A lone phenylalanine sits among the acidic side chains of a largely helical site on the target, a bacterial ATP-cone domain-containing protein. The binder is an antibody Fv. All structures and binding changes here are computed, with none measured in the lab.

Target sequence: MKKVIKRKGYEEEFNPEKIKIALEKASRDAGETQIFRIVEDVSRIALEFCEDKEIIDSQDIREVILSYLQDKYPKVYQAWIDYDKNIKNK

Starting design: VH: QVQLKQSGPGLVAPSQSLSITCTVSGFTMTIYEVSWVRQPPGKGLEWLGVIQLMGGTNYNSALKSRLTISKDNSKSQVFLKMNSLQSEDTARYYCASMKFGDHYLKYWGQGTSVTVSA VL: DVLMTQSPLSLPVSLGDQASISCRSSQSLLDSKGNNLLEWYLQKPGQSPKLLIYKASNRASGVPNRFSGSGSGTDFTLKISRVEAEDLGVYYCFQSLRSPHTFGGGTKLEIK

Here is the predicted structure of the unmutated complex.
């Protein structure tokens, strides 16, 4: 995911490398073997989402990624959600 | 190019159901929300409902009991179903799309003219 | 439901005139981020509606500078600084803050 989408000064909050790392972890936790394809698809979807936007909320990017995962990789989606809950409970 | 193409019946008998399909091309279904809007002949626009990013729906309060909006992301299709049609439901029906996080309907279908004959 | 009231219902103009269209909502359209979730759409005869203005004052891509939106809370205005023939049609305001989303009744911009 080479393209950094910065539109409103959230460079520290929106870190595409953090998204890639989280996605790879959730994929492994779900037993998913197509990790590189998922990362590639998420990158393309994020680019499409940001294309016409001057200001980008990093939480909206997260929702779009979750929408894709829920649709195409529901076990990865669930692993991501479970990880967030475990971090918040600790 | 983004296109929303609509299909469905033009003439419906009273008390029957309406089904309209909105087929989308040129954008990824998982980043857009789709709304339905209708316009009776010679009258204004009326919002019917929306299907949200992850499949949740919200409907026009007066029509909620008769409306169902659903989608199939793999086919790039959004569906409107409306039950128990009466003559007052005669209108042009539009689908329109909004990228998530935006708050406006940017792309519109051509509309489907639906006549409910008595 | 949020009631959207437009005035006037019909606005006859000569080409080159300034036009001003009012929209009032029964509830504030200001969201928690400070945005007014109010849009303006133009519907030309025989066509689908087209977005002109979003968030009360932002012009959509490809919309000429002669269109401007203003207002906040419950009172909003669309202005056209010099009306051209392609501007004729019906203008609708629309709120997207509260479900169900609602349109105004429309304002027909027409030649005197």
């Amino acid at each position: 995911m080479k393209k950094v989408i910065k539109r409103k000064g959230y460079e520290e909050e929106f870190n595409p490398e953090k998204i890639k790392i989280a996605l790879e972890k959730a994929s492994r936790d779900a037993g998913e073997t197509q990790i590189f394809r998922i990362v590639e698809d998420v990158s393309r979807i994020a680019l499409e989402f940001c294309e016409d936007k001057e200001i980008i909320d990093s939480q909206d990017i997260r929702e779009v990624i979750l929408s894709y995962l829920q649709d195409k990789y529901p076990k990865v989606y669930q692993a991501w959600i479970d990880y967030d809950k475990n971090i918040k409970n600790k | 190019q983004v296109q929303l193409k609509q299909s469905g019946p033009g003439l419906v008998a009273p008390s029957q159901s309406l089904s309209i399909t909105c087929t989308v091309s040129g954008f990824t279904m998982t980043i857009y929300e789709v709304s339905w809007v209708r316009q009776p002949p010679g009258k204004g626009l009326e919002w019917l409902g929306v299907i949200q990013l992850m499949g949740g729906t919200n409907y026009n309060s007066a029509l909620k009991s008769r409306l169902t909006i659903s989608k199939d992301n793999s086919k790039s299709q959004v569906f409107l179903k409306m039950n128990s049609l009466q003559s007052e439901d005669t209108a042009r029906y539009y689908c329109a799309s909004m990228k998530f996080g935006d708050h406006y309907l940017k792309y519109w279908g051509q509309g489907t003219s639906v006549t409910v004959s008595a | 439901d949020v009631l959207m009231t437009q005035s006037p219902l019909s606005l006859p103009v000569s080409l080159g005139d300034q036009a001003s269209i009012s929209c009032r909502s029964s509830q504030s359209l200001l969201d928690s981020k400070g945005n007014n979730l109010l849009e303006w759409y133009l519907q030309k005869p025989g066509q689908s509606p087209k977005l002109l203005i979003y968030k009360a004052s932002n012009r959509a891509s490809g919309v000429p500078n002669r269109f401007s939106g203003s207002g906040s809370g419950t009172d909003f205005t669309l202005k056209i600084s010099r009306v051209e023939a392609e501007d004729l049609g019906v203008y609708y305001c629309f709120q997207s803050l509260r479900s169900p989303h609602t349109f105004g009744g429309g304002t027909k911009l027409e030649i005197k």

Binder residues are marked HC (heavy chain) or LC (light chain) and numbered sequentially along each chain; unmarked residues belong to the target. Each variant is made from the best design so far, called the baseline.

## HC 28, 53, 101 and 107

Do HC Thr28 to Ser, Leu53 to Arg, Gly101 to Asn and Tyr107 to Phe sacrifice binding strength?

Prediction: Yes, a great deal. In the baseline, HC Thr28 hydrogen-bonds to Glu48, and HC Leu53 rests against Glu63, Val64 and Ser67. The variant cannot be placed reliably, so contacts cannot identify the cause.

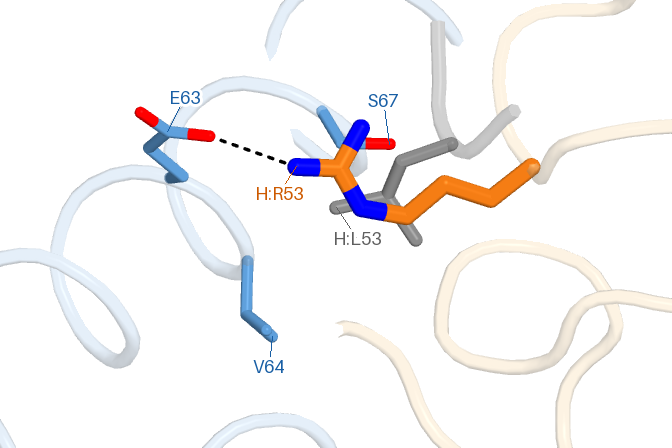
HC Leu53 to Arg, with the old side chain gray, the new one orange, and target Glu63, Val64 and Ser67 blue. Dashes in these pictures mark polar contacts in a single prediction; a bond that most other predictions lack is treated as absent in the text.

## HC 53

What does HC Leu53 to His do to the interaction?

Prediction: Nothing notable; it holds. Histidine keeps the backbone hydrogen bond to Ser67 and trades leucine's packing for a hydrogen bond to Glu63, apparently an even exchange. Leucine stays.

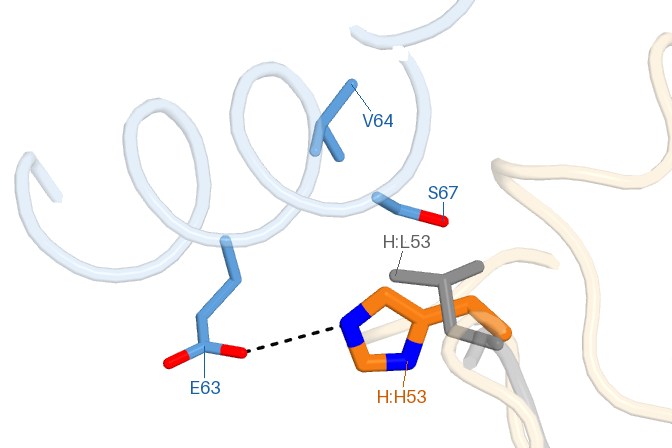
HC Leu53 to His beside target Glu63, Val64 and Ser67.

## HC 54

Is HC Met54 to Thr better, worse or the same for binding?

Prediction: About the same. The shorter threonine gives up methionine's contacts with Leu66, Ser67 and Gln70, suggesting that this packing is dispensable. The baseline keeps methionine.

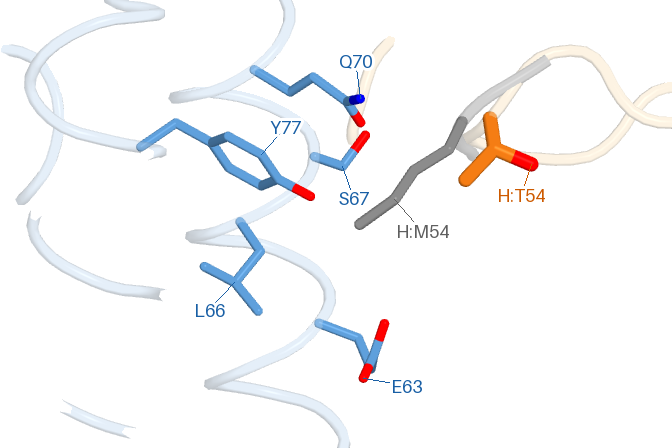
HC Met54 to Thr near target Leu66, Ser67 and Gln70.

## HC 27, 53, 100 and 101

Do HC Phe27 to Tyr, Leu53 to Pro, Phe100 to Val and Gly101 to Ala cost binding strength?

Prediction: Yes, heavily. No dependable complex emerges. Valine may be too small to cover Phe49, Asp60, Glu63 and Val64 as HC Phe100 does, and proline may distort its loop, but neither effect is isolated.

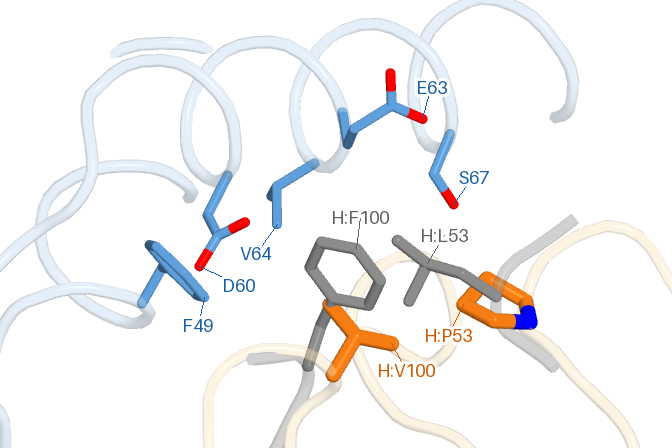
HC Phe100 to Val and Leu53 to Pro, overlaid on the baseline pose near target Phe49, Glu63 and Val64.

## HC 99 and 102

How do HC Lys99 to Phe and Asp102 to Ala affect the interaction?

Prediction: They loosen it greatly. HC Lys99 normally hydrogen-bonds to the backbone of Glu48 and Phe49, while HC Asp102 forms a salt bridge with Lys53. Nonpolar side chains can do neither, which may explain why the variant's placement is uncertain.

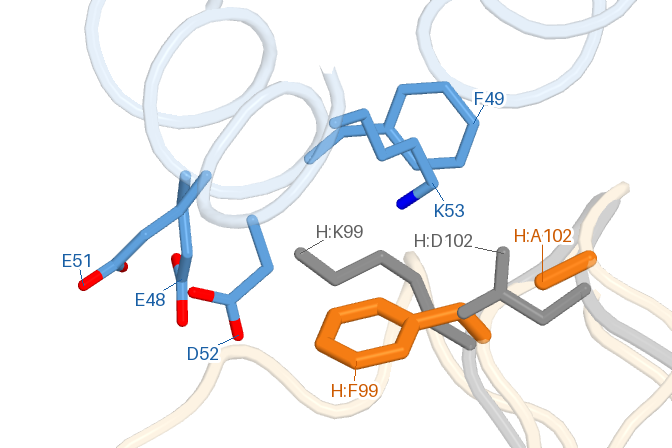
HC Lys99 to Phe and Asp102 to Ala near target Glu48, Phe49 and Lys53.

## HC 30 and LC 98

Is the variant with HC Thr30 to Val and LC Arg98 to Gln better than the baseline, worse or the same?

Prediction: Better. Valine replaces a hydroxyl with a methyl, retaining contacts with Ser67, Tyr68 and Asp71 and adding hydrophobic Ile45. LC 98 makes no lasting contact in either form, so valine is the likelier contributor, though untested alone. Both mutations carry forward.

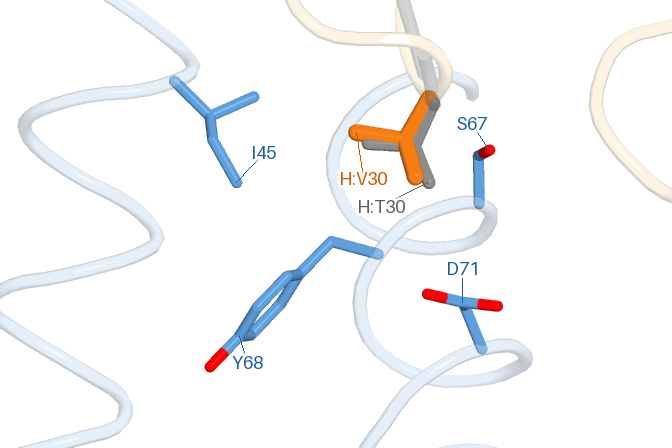
HC Thr30 to Val among target Ile45, Ser67, Tyr68 and Asp71.

## HC 30 and 101

Do HC Val30 to Leu and Gly101 to Lys sacrifice binding strength?

Prediction: No, strength is roughly preserved. Leucine loses packing against Ile45 and Ser67, while lysine reaches Asp60, perhaps compensating. Neither is kept.

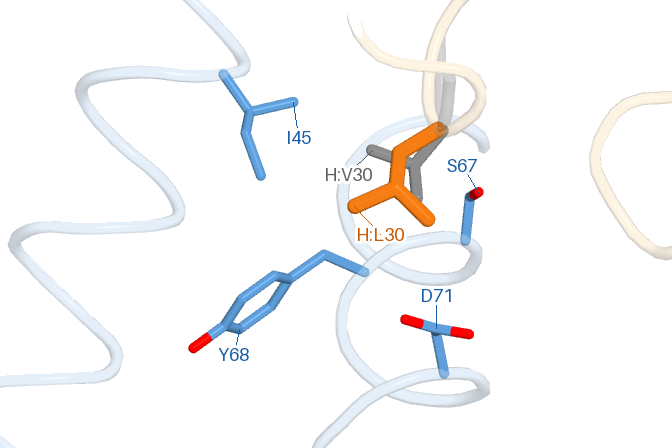
HC Val30 to Leu beside target Ile45, Ser67, Tyr68 and Asp71.

## HC 29, 54, 98 and 100

What do HC Met29 to Leu, Met54 to Leu, Met98 to Glu and Phe100 to His do to the interaction?

Prediction: They tighten it. Where phenylalanine only packed, HC His100 also hydrogen-bonds to Asp60 and Glu63 and makes a backbone hydrogen bond with Lys53. A polar ring plausibly suits this acidic patch. HC Leu54 retains methionine's contacts, HC Leu29 grazes Ser67, and HC Glu98 has no stable contact. Credit belongs to the group, and all four enter the baseline.

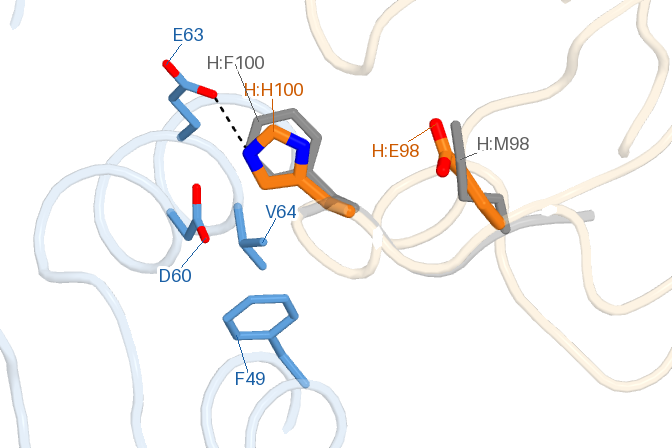
HC Phe100 to His and Met98 to Glu, with target Phe49, Asp60, Glu63 and Val64.

## HC 31 and 100

Is binding better, worse or the same with HC Ile31 to Leu and His100 to Arg?

Prediction: Worse. Arginine gains a salt bridge to Asp60 but loses histidine's hydrogen bond to Glu63. Leucine touches Val64 instead of Ile45, Glu48 and Phe49, and HC Lys99 loses its bonds to the target backbone. These losses seem to outweigh the new charge pair.

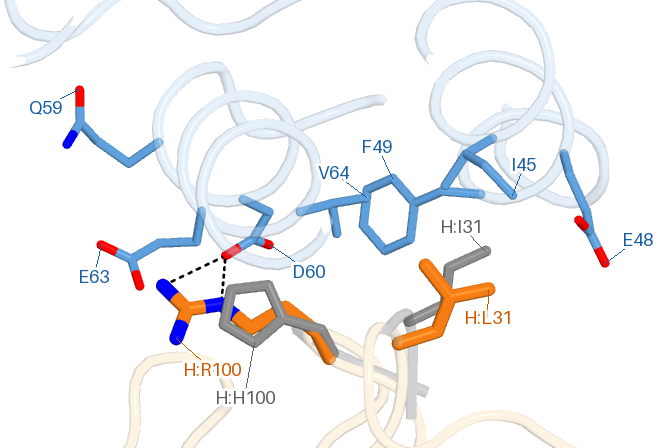
HC His100 to Arg and Ile31 to Leu near target Ile45, Phe49, Asp60 and Glu63.

## HC 53 revisited

Does HC Leu53 to Arg alone sacrifice binding strength?

Prediction: Yes, severely. Leucine lies against Val64 and Ser67, whereas the arginine variant finds no convincing fit. Since histidine is tolerated, the trouble is probably length or charge rather than polarity itself.

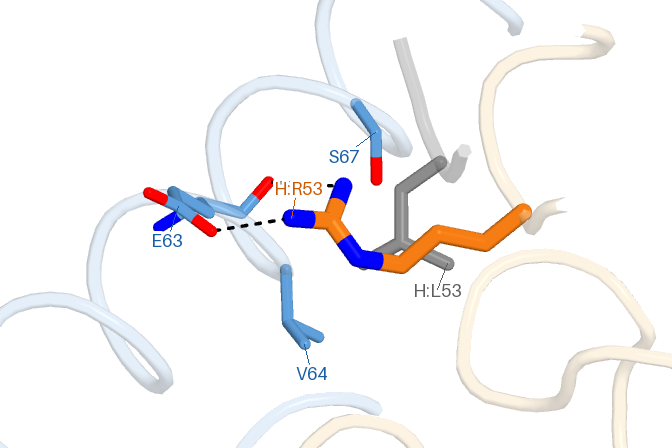
HC Leu53 to Arg beside target Glu63, Val64 and Ser67.

## HC 30 and 100

What happens to the interaction with HC Val30 to Phe and His100 to Asp?

Prediction: It loosens sharply. There is no trustworthy structure to inspect. Aspartate would bring negative charge to histidine's partners, Asp60 and Glu63, so repulsion is plausible, but this variant cannot separate the two mutations.

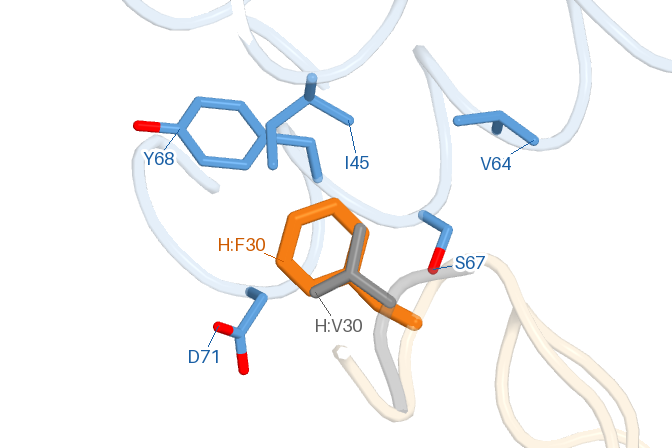
HC Val30 to Phe, overlaid on the baseline pose near target Ser67, Tyr68 and Asp71.

## HC 29 and 102

Do HC Leu29 to Val and Asp102 to Asn leave binding better, worse or the same?

Prediction: Far worse. Neutral asparagine reduces the Lys53 salt bridge to a hydrogen bond. Valine loses a faint touch on Ser67, and neighboring HC Val30 and HC Ile31 shed some packing. Either mutation could be responsible.

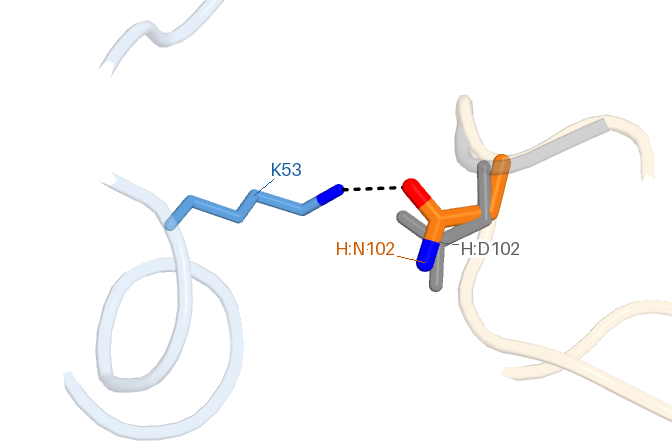
HC Asp102 to Asn beside target Lys53.

## HC 99 and 102 revisited

Do HC Lys99 to Thr and Asp102 to Thr give up binding strength?

Prediction: Yes, by a wide margin. The salt bridges to Asp52 and Lys53 disappear, along with lysine's hydrogen bonds to the target backbone. Threonine is polar, but seemingly lacks the reach and charge needed here.

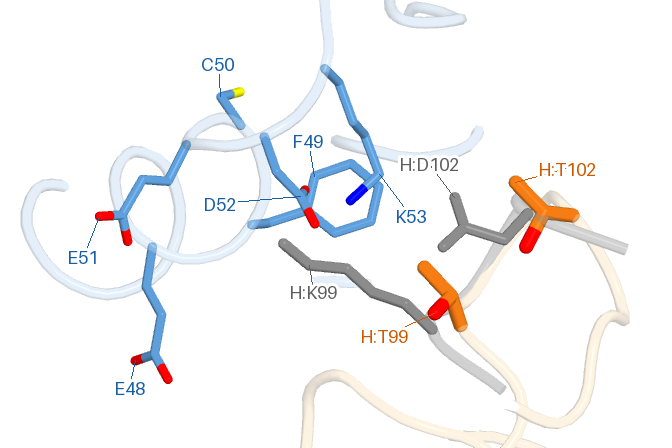
HC Lys99 to Thr and Asp102 to Thr near target Phe49, Asp52 and Lys53.

## HC 53 and 102

What do HC Leu53 to Phe and Asp102 to Glu do to the interaction?

Prediction: They weaken it greatly. Phenylalanine adds contact with Glu63, and glutamate keeps the Lys53 salt bridge, so their own contacts do not explain the drop. The larger side chains may shift their neighbors, as HC Lys99 loses its bridge to Asp52.

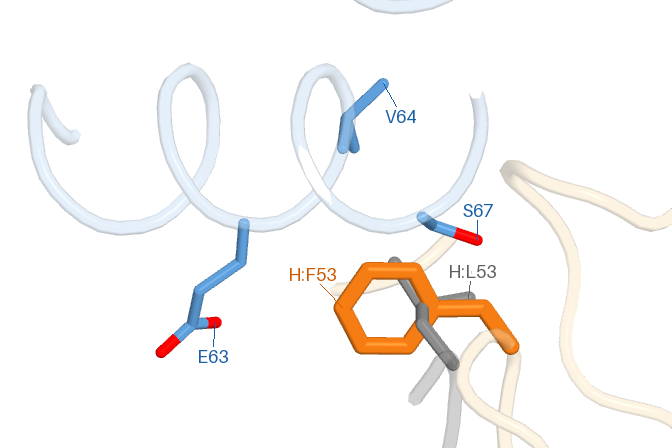
HC Leu53 to Phe beside target Glu63, Val64 and Ser67.

## HC 30

Is HC Val30 to Phe alone better than the baseline, worse or the same?

Prediction: Better. Phenylalanine keeps valine's contacts with Ser67, Tyr68 and Asp71 and extends to Lys72, probably covering more surface with its broad ring. It joins the baseline. This also points to HC Asp100 as the liability in the earlier pairing.

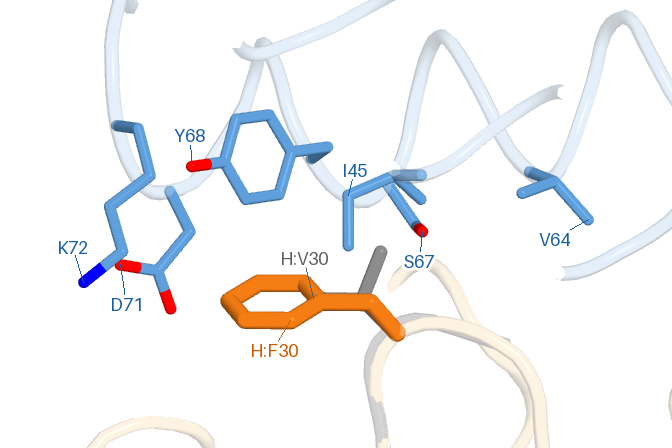
HC Val30 to Phe among target Ser67, Tyr68, Asp71 and Lys72.

## HC 30 and 100 revisited

Do HC Phe30 to Val and His100 to Gly sacrifice binding strength?

Prediction: Yes, strength falls. Valine no longer reaches Lys72, and glycine loses histidine's contacts with Asp60 and Glu63. Returning to valine already undoes a gain, so glycine's share is unclear.

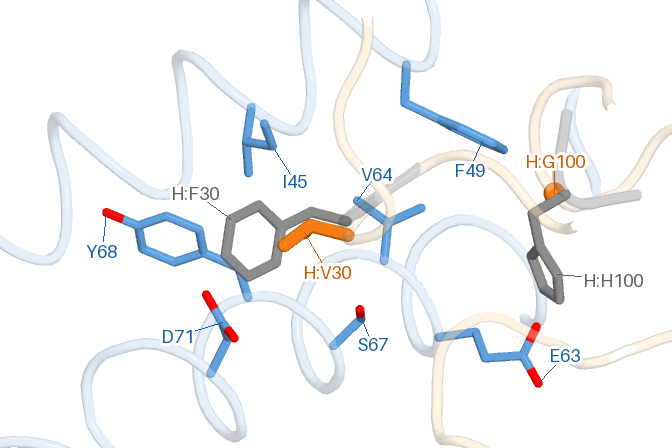
HC Phe30 to Val and His100 to Gly near target Phe49, Glu63, Tyr68 and Asp71.

## The resulting design

The best design carries HC Leu29, Phe30, Leu54, Glu98 and His100, plus LC Gln98, and is predicted to bind far better than the start.

Final sequence: VH: QVQLKQSGPGLVAPSQSLSITCTVSGFTLFIYEVSWVRQPPGKGLEWLGVIQLLGGTNYNSALKSRLTISKDNSKSQVFLKMNSLQSEDTARYYCASEKHGDHYLKYWGQGTSVTVSA VL: DVLMTQSPLSLPVSLGDQASISCRSSQSLLDSKGNNLLEWYLQKPGQSPKLLIYKASNRASGVPNRFSGSGSGTDFTLKISRVEAEDLGVYYCFQSLQSPHTFGGGTKLEIK

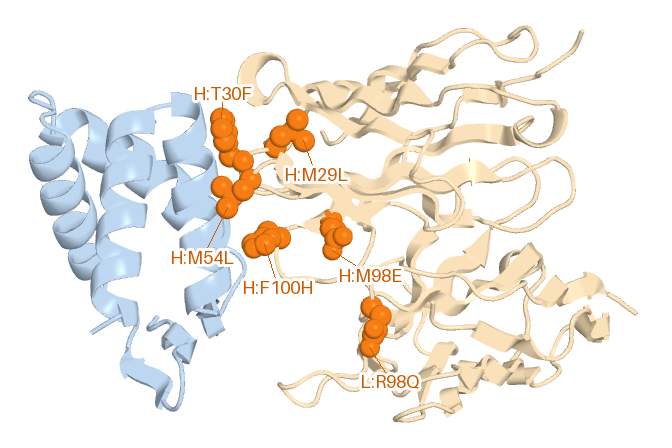
The whole final complex, with the target pale blue, the binder pale orange and side chains that differ from the start as orange spheres.

## What does this target want?

The predictions favor hydrophobic packing on the helices: an aromatic ring at HC 30 against Tyr68 and Lys72, isoleucine at HC 31 against Ile45 and Phe49, and leucine at HC 53 near Val64, where histidine also serves. HC 54 appears more forgiving.

Among the charged residues, they favor histidine at HC 100 beside Asp60 and Glu63, lysine at HC 99 for Asp52 and the Phe49 backbone, and aspartate at HC 102 for Lys53, though these preferences rest on combined mutations. HC Asn73 bonds to Asp71 and LC Lys33 pairs with Asp57, but neither is varied.

They argue against arginine at HC 53, negative charge at HC 100, and disturbing the HC Lys99 and Asp102 pair.